The starting design was a nanobody of 113 residues, set against a mostly helical face of an Asp23/Gls24 family envelope stress response protein from Actinokineospora.

Target sequence: MSPEDRGTLTIAPSVVRRVAERAADSTPGAARTAGALGMGRHGAAADVDGDGPQVRLRVELALRYPAELRSVAAAVRARVADEVERITGYQVRRVEVVVTGLVAPTGKRVE

Starting nanobody: DVQLQASGGGSVQAGGSLRLSCVASQNISSFGATGWYRQVPGSQRERVALIYGDYPDYAGSVEGRFTISRDNAKNSIYLQMNNLKPEDSAVYYCRARGYEAYWGQGTQVTVSS

The two are predicted to dock like this:
């Protein structure tokens, strides 16, 4: 039985956002920067438009370098859509991916 | 519209191997995710193995036993299934996801003990 069959359910945009951010961060090729030792959070940031049953998403993240940026961005879009739909039951109408930076492999210096 | 044609299912004894194939009607490199799900009657489809970009991602229950691969020149996705167990018995579906998800028809895998 789907969530819609149980009456009205609204999932807070902040929950949808966190699902999208986690899905983006778990996509191979997505980059995270320094964690607790680095004093900040460096995962994906998502914006959610809509309150269901249909949403649009915008995701900003860094990607690992060197990478086929178009391929990794497509992978991010697909994984974010997959996970948001699975967890929330909403239809994802669009995922816009914005690459905000490139991160070198460990042990390689980049400006 | 994308069409996916899956094949390679069959019956095998536990410990055996099968190789599934899926041929797409379009260039599979244009999809952000391609791979395989499976479904046992009465249950929801579950992820088996997907390739996101160039990176495979496996369900824990099949990791180390199954290998997903892709041949972009042949528009094909493969699933090599080794050391099969009765609990791997299911209908296996290939899927490609770009903007929307597209599914092939299933191919039955039956593993006898």
């Amino acid at each position: 039985m789907s969530p819609e069959d149980r009456g009205t359910l609204t999932i807070a945009p902040s929950v949808v956002r966190r699902v999208a951010e986690r899905a983006a961060d778990s996509t191979p090729g997505a980059a995270r920067t320094a964690g607790a030792l680095g004093m900040g959070r460096h995962g994906a940031a998502a914006d959610v438009d809509g309150d269901g049953p249909q949403v649009r998403l915008r995701v900003e993240l860094a990607l690992r370098y060197p990478a086929e940026l178009r391929s990794v961005a497509a992978a991010v879009r697909a994984r974010v859509a997959d996970e948001v739909e699975r967890i929330t039951g909403y239809q994802v109408r669009r995922v816009e991916v914005v690459v905000t930076g490139l991160v070198a492999p460990t042990g390689k210096r980049v400006e | 519209d994308v069409q996916l044609q899956a094949s390679g299912g069959g019956s095998v004894q536990a410990g055996g191997s099968l190789r599934l194939s899926c041929v797409a009607s379009q260039n599979i490199s244009s999809f952000g995710a391609t791979g395989w799900y499976r479904q046992v009657p009465g249950s929801q489809r579950e992820r088996v193995a997907l390739i996101y970009g160039d990176y495979p991602d496996y369900a824990g229950s099949v990791e180390g036993r199954f290998t997903i691969s892709r041949d972009n020149a042949k528009n094909s996705i493969y699933l090599q299934m080794n050391n099969l167990k009765p609990e791997d018995s299911a209908v296996y579906y290939c899927r490609a996801r770009g903007y929307e998800a597209y599914w092939g028809q299933g191919t039955q895998v039956t593993v006898s003990s």

All structures and outcomes here were computed, and none was tested by experiment. Residues are numbered sequentially along each chain, not by an antibody scheme.

From the binder's CDR2 loop, Tyr52 lay against target Ala78 and Arg79 and hydrogen-bonded to Asp82, Tyr55 rested on target Pro28, and Asp57 formed a salt bridge with target Arg79. From CDR3, Arg95 paired with target Asp82, while Arg97 leaned on target Ala81 and bridged to Asp82 and Glu85. Every mutation was made in the binder, on the running best.

The first mutant combined Tyr55Lys, Arg97Lys and Tyr99Glu, and predicted affinity rose. Lys55 kept the contact with target Pro28, Lys97 gave up the arginine's salt bridges to settle on target Ala78, and position 99 had no stable partner before or after. Binder Asp57 also came near the like charge of target Glu83. These contacts did not readily explain the gain, but all three mutations were carried forward.

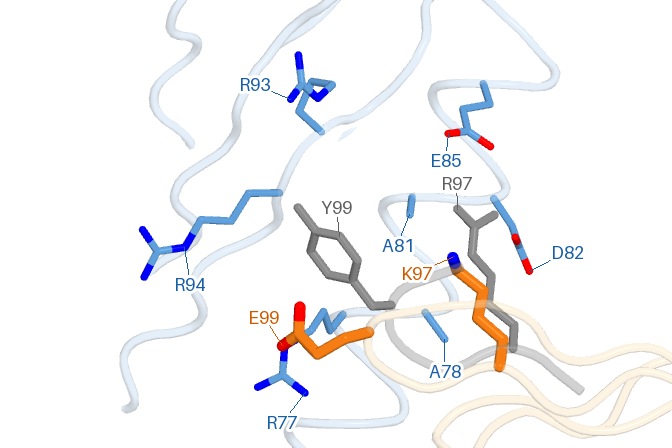
Arg97Lys and Tyr99Glu, with old side chains in gray, new ones in orange, and target residues including Arg77, Ala78, Asp82 and Glu85 in blue. Dashes in these pictures mark polar contacts in a single prediction; the text goes by what most predictions agree on, which may be fewer bonds.

Ser29Pro with Leu50Phe was predicted to impair binding severely. Ser29 in CDR1 had grazed target Ser71, and Leu50 in CDR2 had grazed Asp82; the mutant could not be placed reliably on the target. A stiffened loop or an aromatic ring crowding Asp82 might have been responsible.

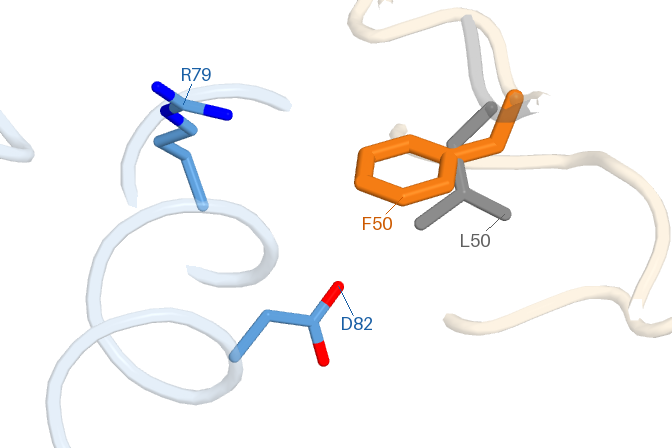
Leu50Phe, overlaid on the earlier pose beside target Arg79 and Asp82.

With Gly32Val and Leu50Ala, predicted affinity fell sharply. Gly32 in CDR1 had skimmed target Ala74, Ala75 and Ala78, and no dependable binding mode remained. Branched valine may have fitted poorly so close to the helix, though shortening Leu50 could also have removed support.

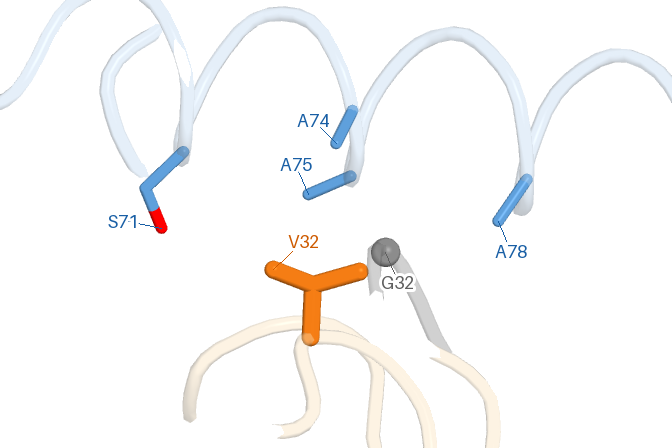
Gly32Val with target Ser71, Ala74, Ala75 and Ala78.

Next came Gly53Ser and Asp57Ser in CDR2, and predicted binding was reduced. Ser53 added faint contacts with target Pro28 and Val72 to the glycine's brush with Ala75. Ser57, however, lost the salt bridge to target Arg79, and binder Tyr52 no longer pressed against Asp82. The missing charge pair seemed the likelier cost.

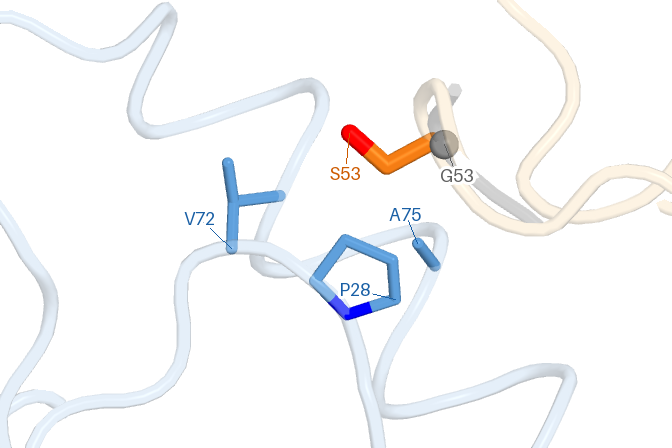
Gly53Ser among target Pro28, Val72 and Ala75.

Pairing Gly32Arg with Gly53Leu brought a large fall in predicted affinity. Both glycines had sat lightly against the target helix around Ala75, and with both enlarged the complex became uncertain. A long, charged arginine facing alanines was a plausible problem, but the two effects were not separated.

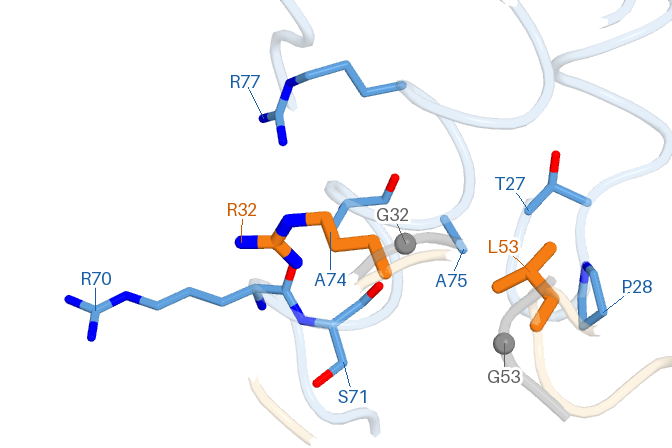
Gly32Arg and Gly53Leu, superimposed on the earlier pose with target Pro28, Ser71, Ala74 and Ala75.

Predicted binding was also greatly reduced by Gly32Ala with Asp54Pro. Binder Asp54 had only brushed target Pro28, and alanine added just a methyl group opposite the helix, yet no convincing pose emerged. Proline may have distorted the CDR2 backbone.

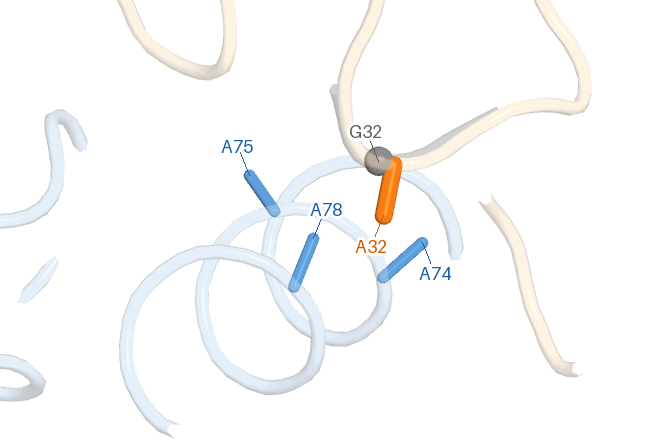
Gly32Ala, set onto the earlier pose next to target Ala74, Ala75 and Ala78.

A mutant carrying Gly32Arg, Arg95Lys and Lys97His was predicted to bind far more weakly. It altered the residues facing the target's alanine patch, Asp82 and Ala78 all at once, and its placement was unresolved. Lysine kept the charge at 95 but lacked arginine's broad hydrogen-bonding group; bulk at 32 could equally have been the cause.

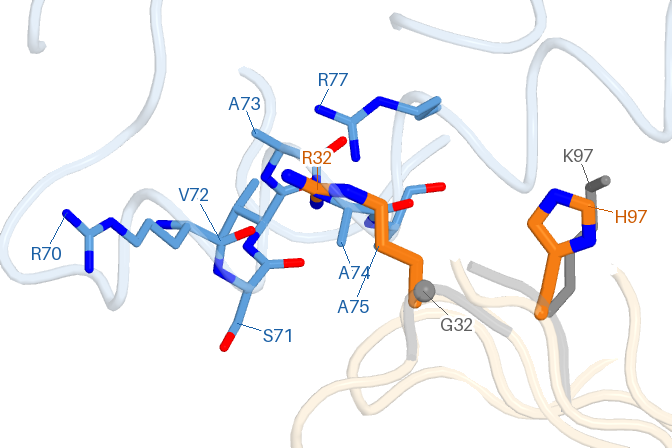
Gly32Arg and Lys97His on the earlier pose, with target residues including Ser71, Ala74, Ala75 and Arg77.

Tyr52Leu and Arg95Tyr together sent predicted affinity steeply down. Both original side chains had engaged target Asp82, one by a hydrogen bond and the other by a salt bridge. No trustworthy complex remained, plausibly because that carboxylate had lost its established partners.

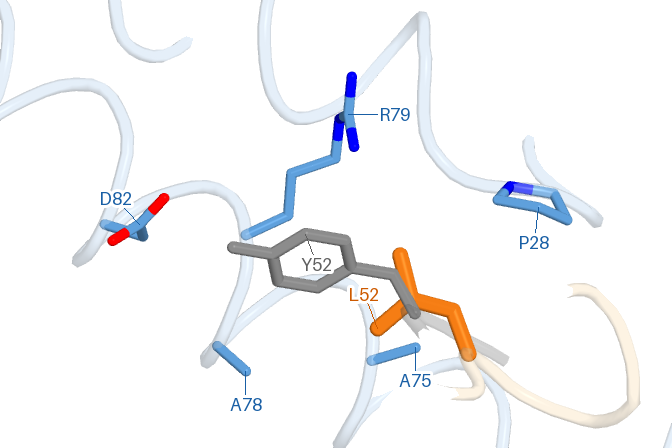
Tyr52Leu with target Pro28, Ala75, Ala78, Arg79 and Asp82.

Ala33Ile, Lys97Leu and Glu99Tyr were predicted to impair binding heavily. Binder Ala33 had lain just within reach of target Ala78 and Asp82, Lys97 had rested on Ala78, and Glu99 had lacked a steady partner. The new contacts could not be read with confidence, but branched side chains might have crowded Ala78.

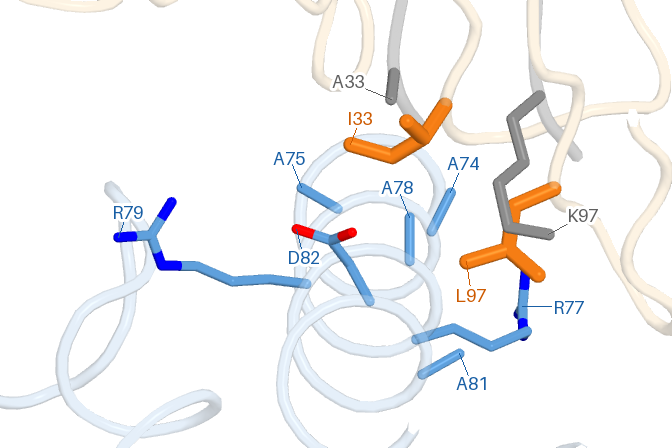
Lys97Leu and Ala33Ile, with target residues including Ala78, Ala81 and Asp82.

For Ala33Gly, Tyr52Ile and Arg95Pro, predicted binding was again much reduced. The hydroxyl and positive charge that had met target Asp82 were gone, as was the nearby methyl at 33, and the nanobody found no clear seat. Glycine and proline may also have unsettled the backbone.

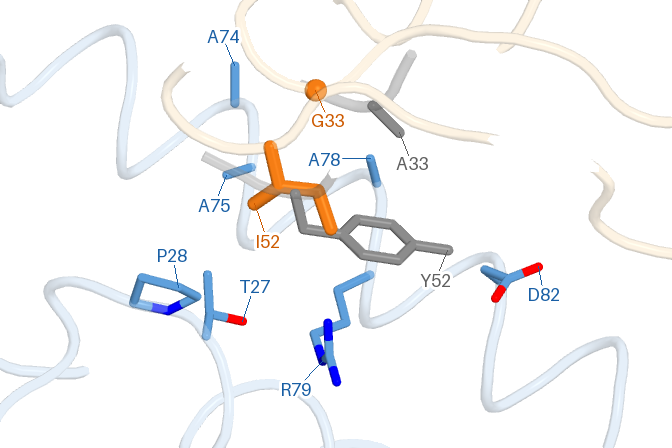
Tyr52Ile and Ala33Gly, with target residues including Ala78, Arg79 and Asp82.

Leu50Arg with Tyr52Thr lowered predicted affinity by a wide margin. An arginine near target Asp82 offered a complementary charge in principle, but no reliable pose resulted. Threonine was probably too short to cover target Ala78 and Arg79 and reach Asp82 as tyrosine had.

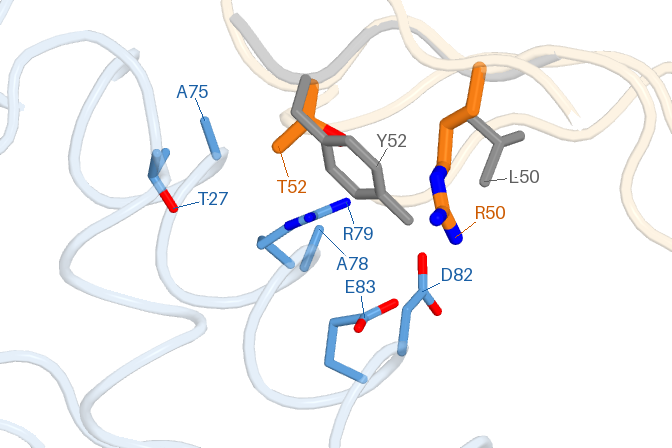
Tyr52Thr and Leu50Arg, overlaid on the earlier pose near target Ala78, Arg79, Asp82 and Glu83.

When Gly53Asp was combined with Lys55Arg, predicted affinity dropped steeply. The old residues had met target Ala75 and Pro28, respectively, while the new arrangement was uncertain. Since position 55 kept its charge, a carboxylate against this nonpolar patch was the more natural suspect.

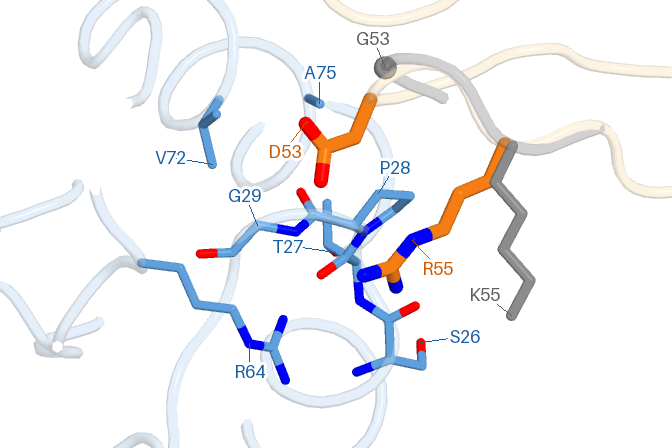
Lys55Arg and Gly53Asp, placed on the earlier pose by target Pro28, Val72 and Ala75.

Ser29Gly and Ser30Ile left predicted binding essentially unchanged. Position 29 lost its slight touch on target Ser71, and position 30 acquired one on Ala74, suggesting that this stretch of CDR1 was peripheral. The running best stayed as it was.

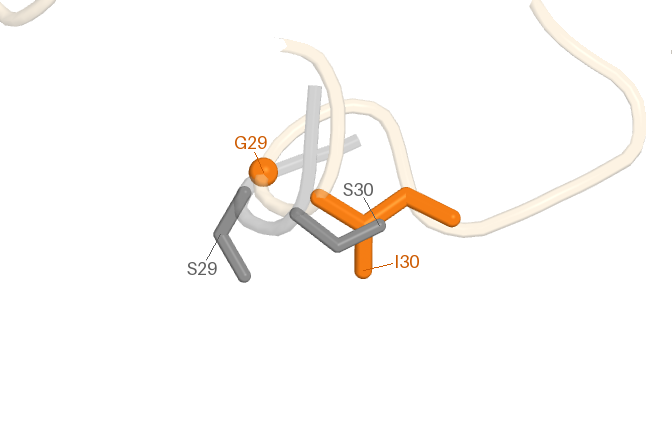
Ser29Gly and Ser30Ile, with no target residue near enough to be drawn.

With Asp57Glu, Lys97Arg and Glu99Asp, predicted affinity held about level. Glu57 kept the bridge to target Arg79 while avoiding Glu83, Arg97 traded target Ala78 for bridges to Asp82 and Glu85, and position 99 remained unengaged. Binder Arg47 also paired with target Glu83. The extra charge pairs brought no net benefit, perhaps because of the cost of shedding water, and the mutations were not kept.

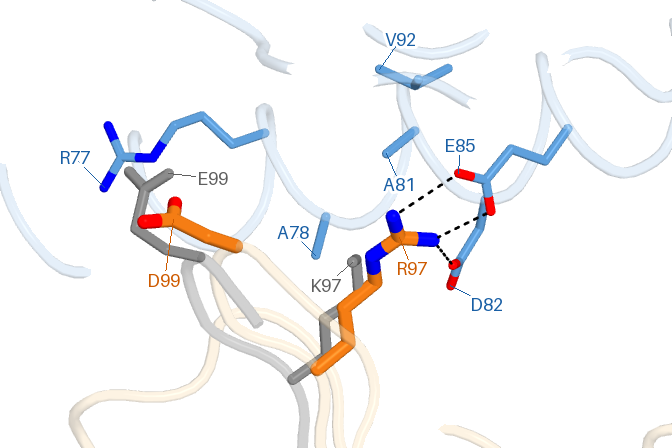
Lys97Arg and Glu99Asp, with target residues including Arg77, Ala78, Asp82 and Glu85.

Leu50Ile with Gly98Asp was predicted to improve binding. Ile50 grazed target Asp82 much as leucine had, and Asp98 made a light contact with target Ala78 where glycine had made no steady one. Such small changes left the gain largely unexplained. This mutant became the running best.

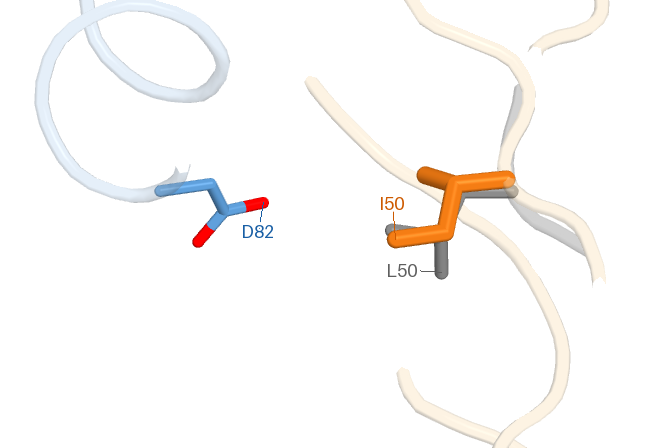
Leu50Ile beside target Asp82.

On that background, Gly32Glu and Asp54Glu greatly reduced predicted binding. Light contacts with the target's alanines and Pro28 gave way to an ill-defined complex. Glutamate at 32, like valine and arginine before it, may have been too large for the space.

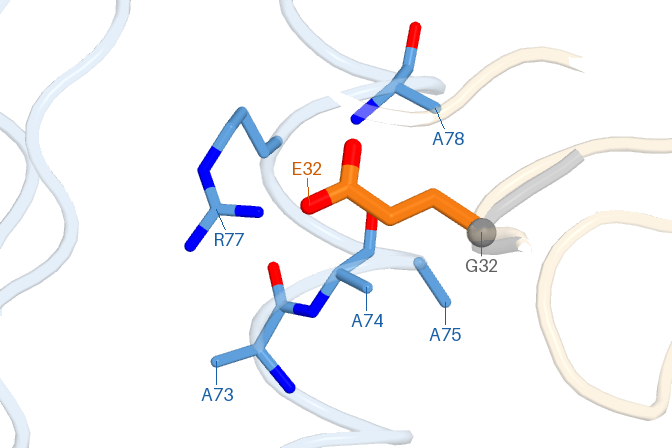
Gly32Glu, superimposed on the earlier pose with target Ala73, Ala74, Ala75, Arg77 and Ala78.

Gly32Ala and Gly53Leu were then tried together, and predicted affinity rose. Ala32 sat firmly on target Ala74, and Leu53 spread across target Pro28, Ser71, Val72 and Ala75, a largely nonpolar surface that glycine had scarcely used. The binder's framework Arg47 also came to lie against target Arg86. Both mutations were kept. Each had appeared earlier in a much poorer mutant, which suggested that their partners then, Asp54Pro and Gly32Arg, had done the harm, although the background had also changed.

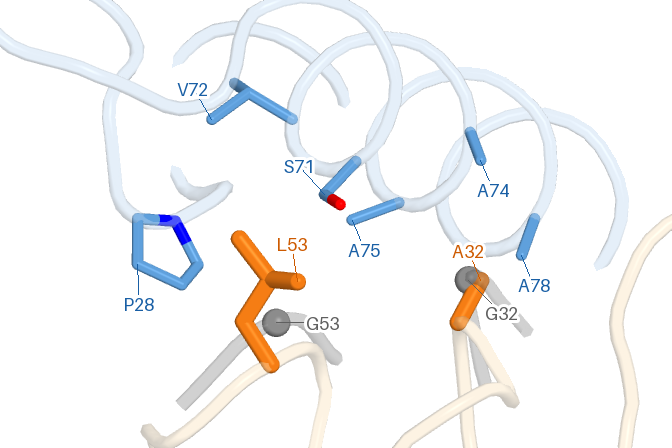
Gly53Leu and Gly32Ala with target Pro28, Ser71, Val72, Ala74, Ala75 and Ala78.

Ile50Arg with Lys97Pro was predicted to impair binding badly. Ile50 had been at the edge of target Asp82 and Lys97 against Ala78, and without them the nanobody had no well-defined position. Arginine may have been too long for its site, or proline may have bent CDR3 out of shape.

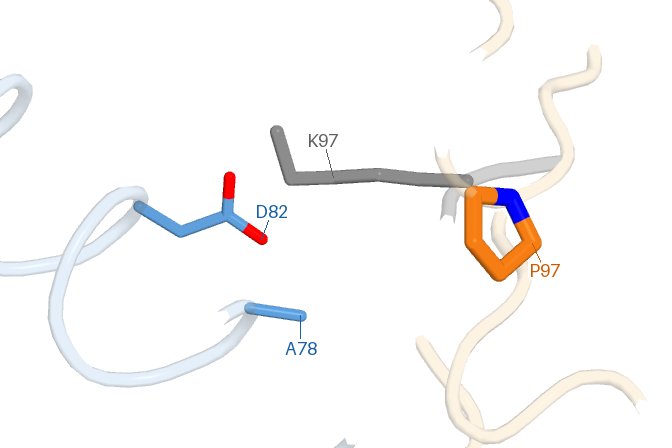
Lys97Pro, laid over the earlier pose with target Ala78 and Asp82.

The best design overall therefore carried Gly32Ala, Leu50Ile, Gly53Leu, Tyr55Lys, Arg97Lys, Gly98Asp and Tyr99Glu. Its predicted binding was greatly improved over the start, and in its confidently modelled interface binder Glu99 formed a salt bridge with target Arg77.

Final sequence: DVQLQASGGGSVQAGGSLRLSCVASQNISSFAATGWYRQVPGSQRERVAIIYLDKPDYAGSVEGRFTISRDNAKNSIYLQMNNLKPEDSAVYYCRAKDEEAYWGQGTQVTVSS

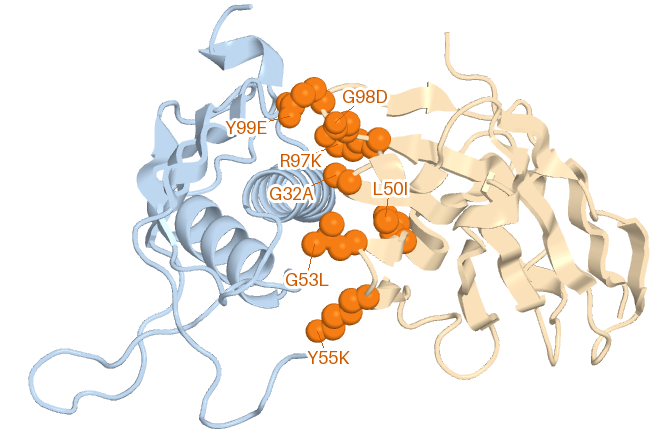
The whole final complex, with the target in pale blue, the binder in pale orange, and side chains that differ from the start as orange spheres.

Taken together, the predictions favored a binder that met target Asp82 with a tyrosine at 52 and an arginine at 95, and target Arg79 with an acidic residue at 57. Beside that polar center they favored close packing: a small alanine at 32 against target Ala74, a leucine at 53 over the Pro28 and Val72 patch, and lysines at 55 and 97 lying on target Pro28 and Ala78. Leucine or isoleucine suited position 50, and the best design had acidic residues at 98 and 99. Because mutations always came in groups, these individual preferences remained inferences. The predictions argued against anything larger than alanine at 32, a negative charge at 53, prolines in the binding loops, and replacing Ala33, Tyr52 or Arg95, and they gave no reward for simply adding salt bridges.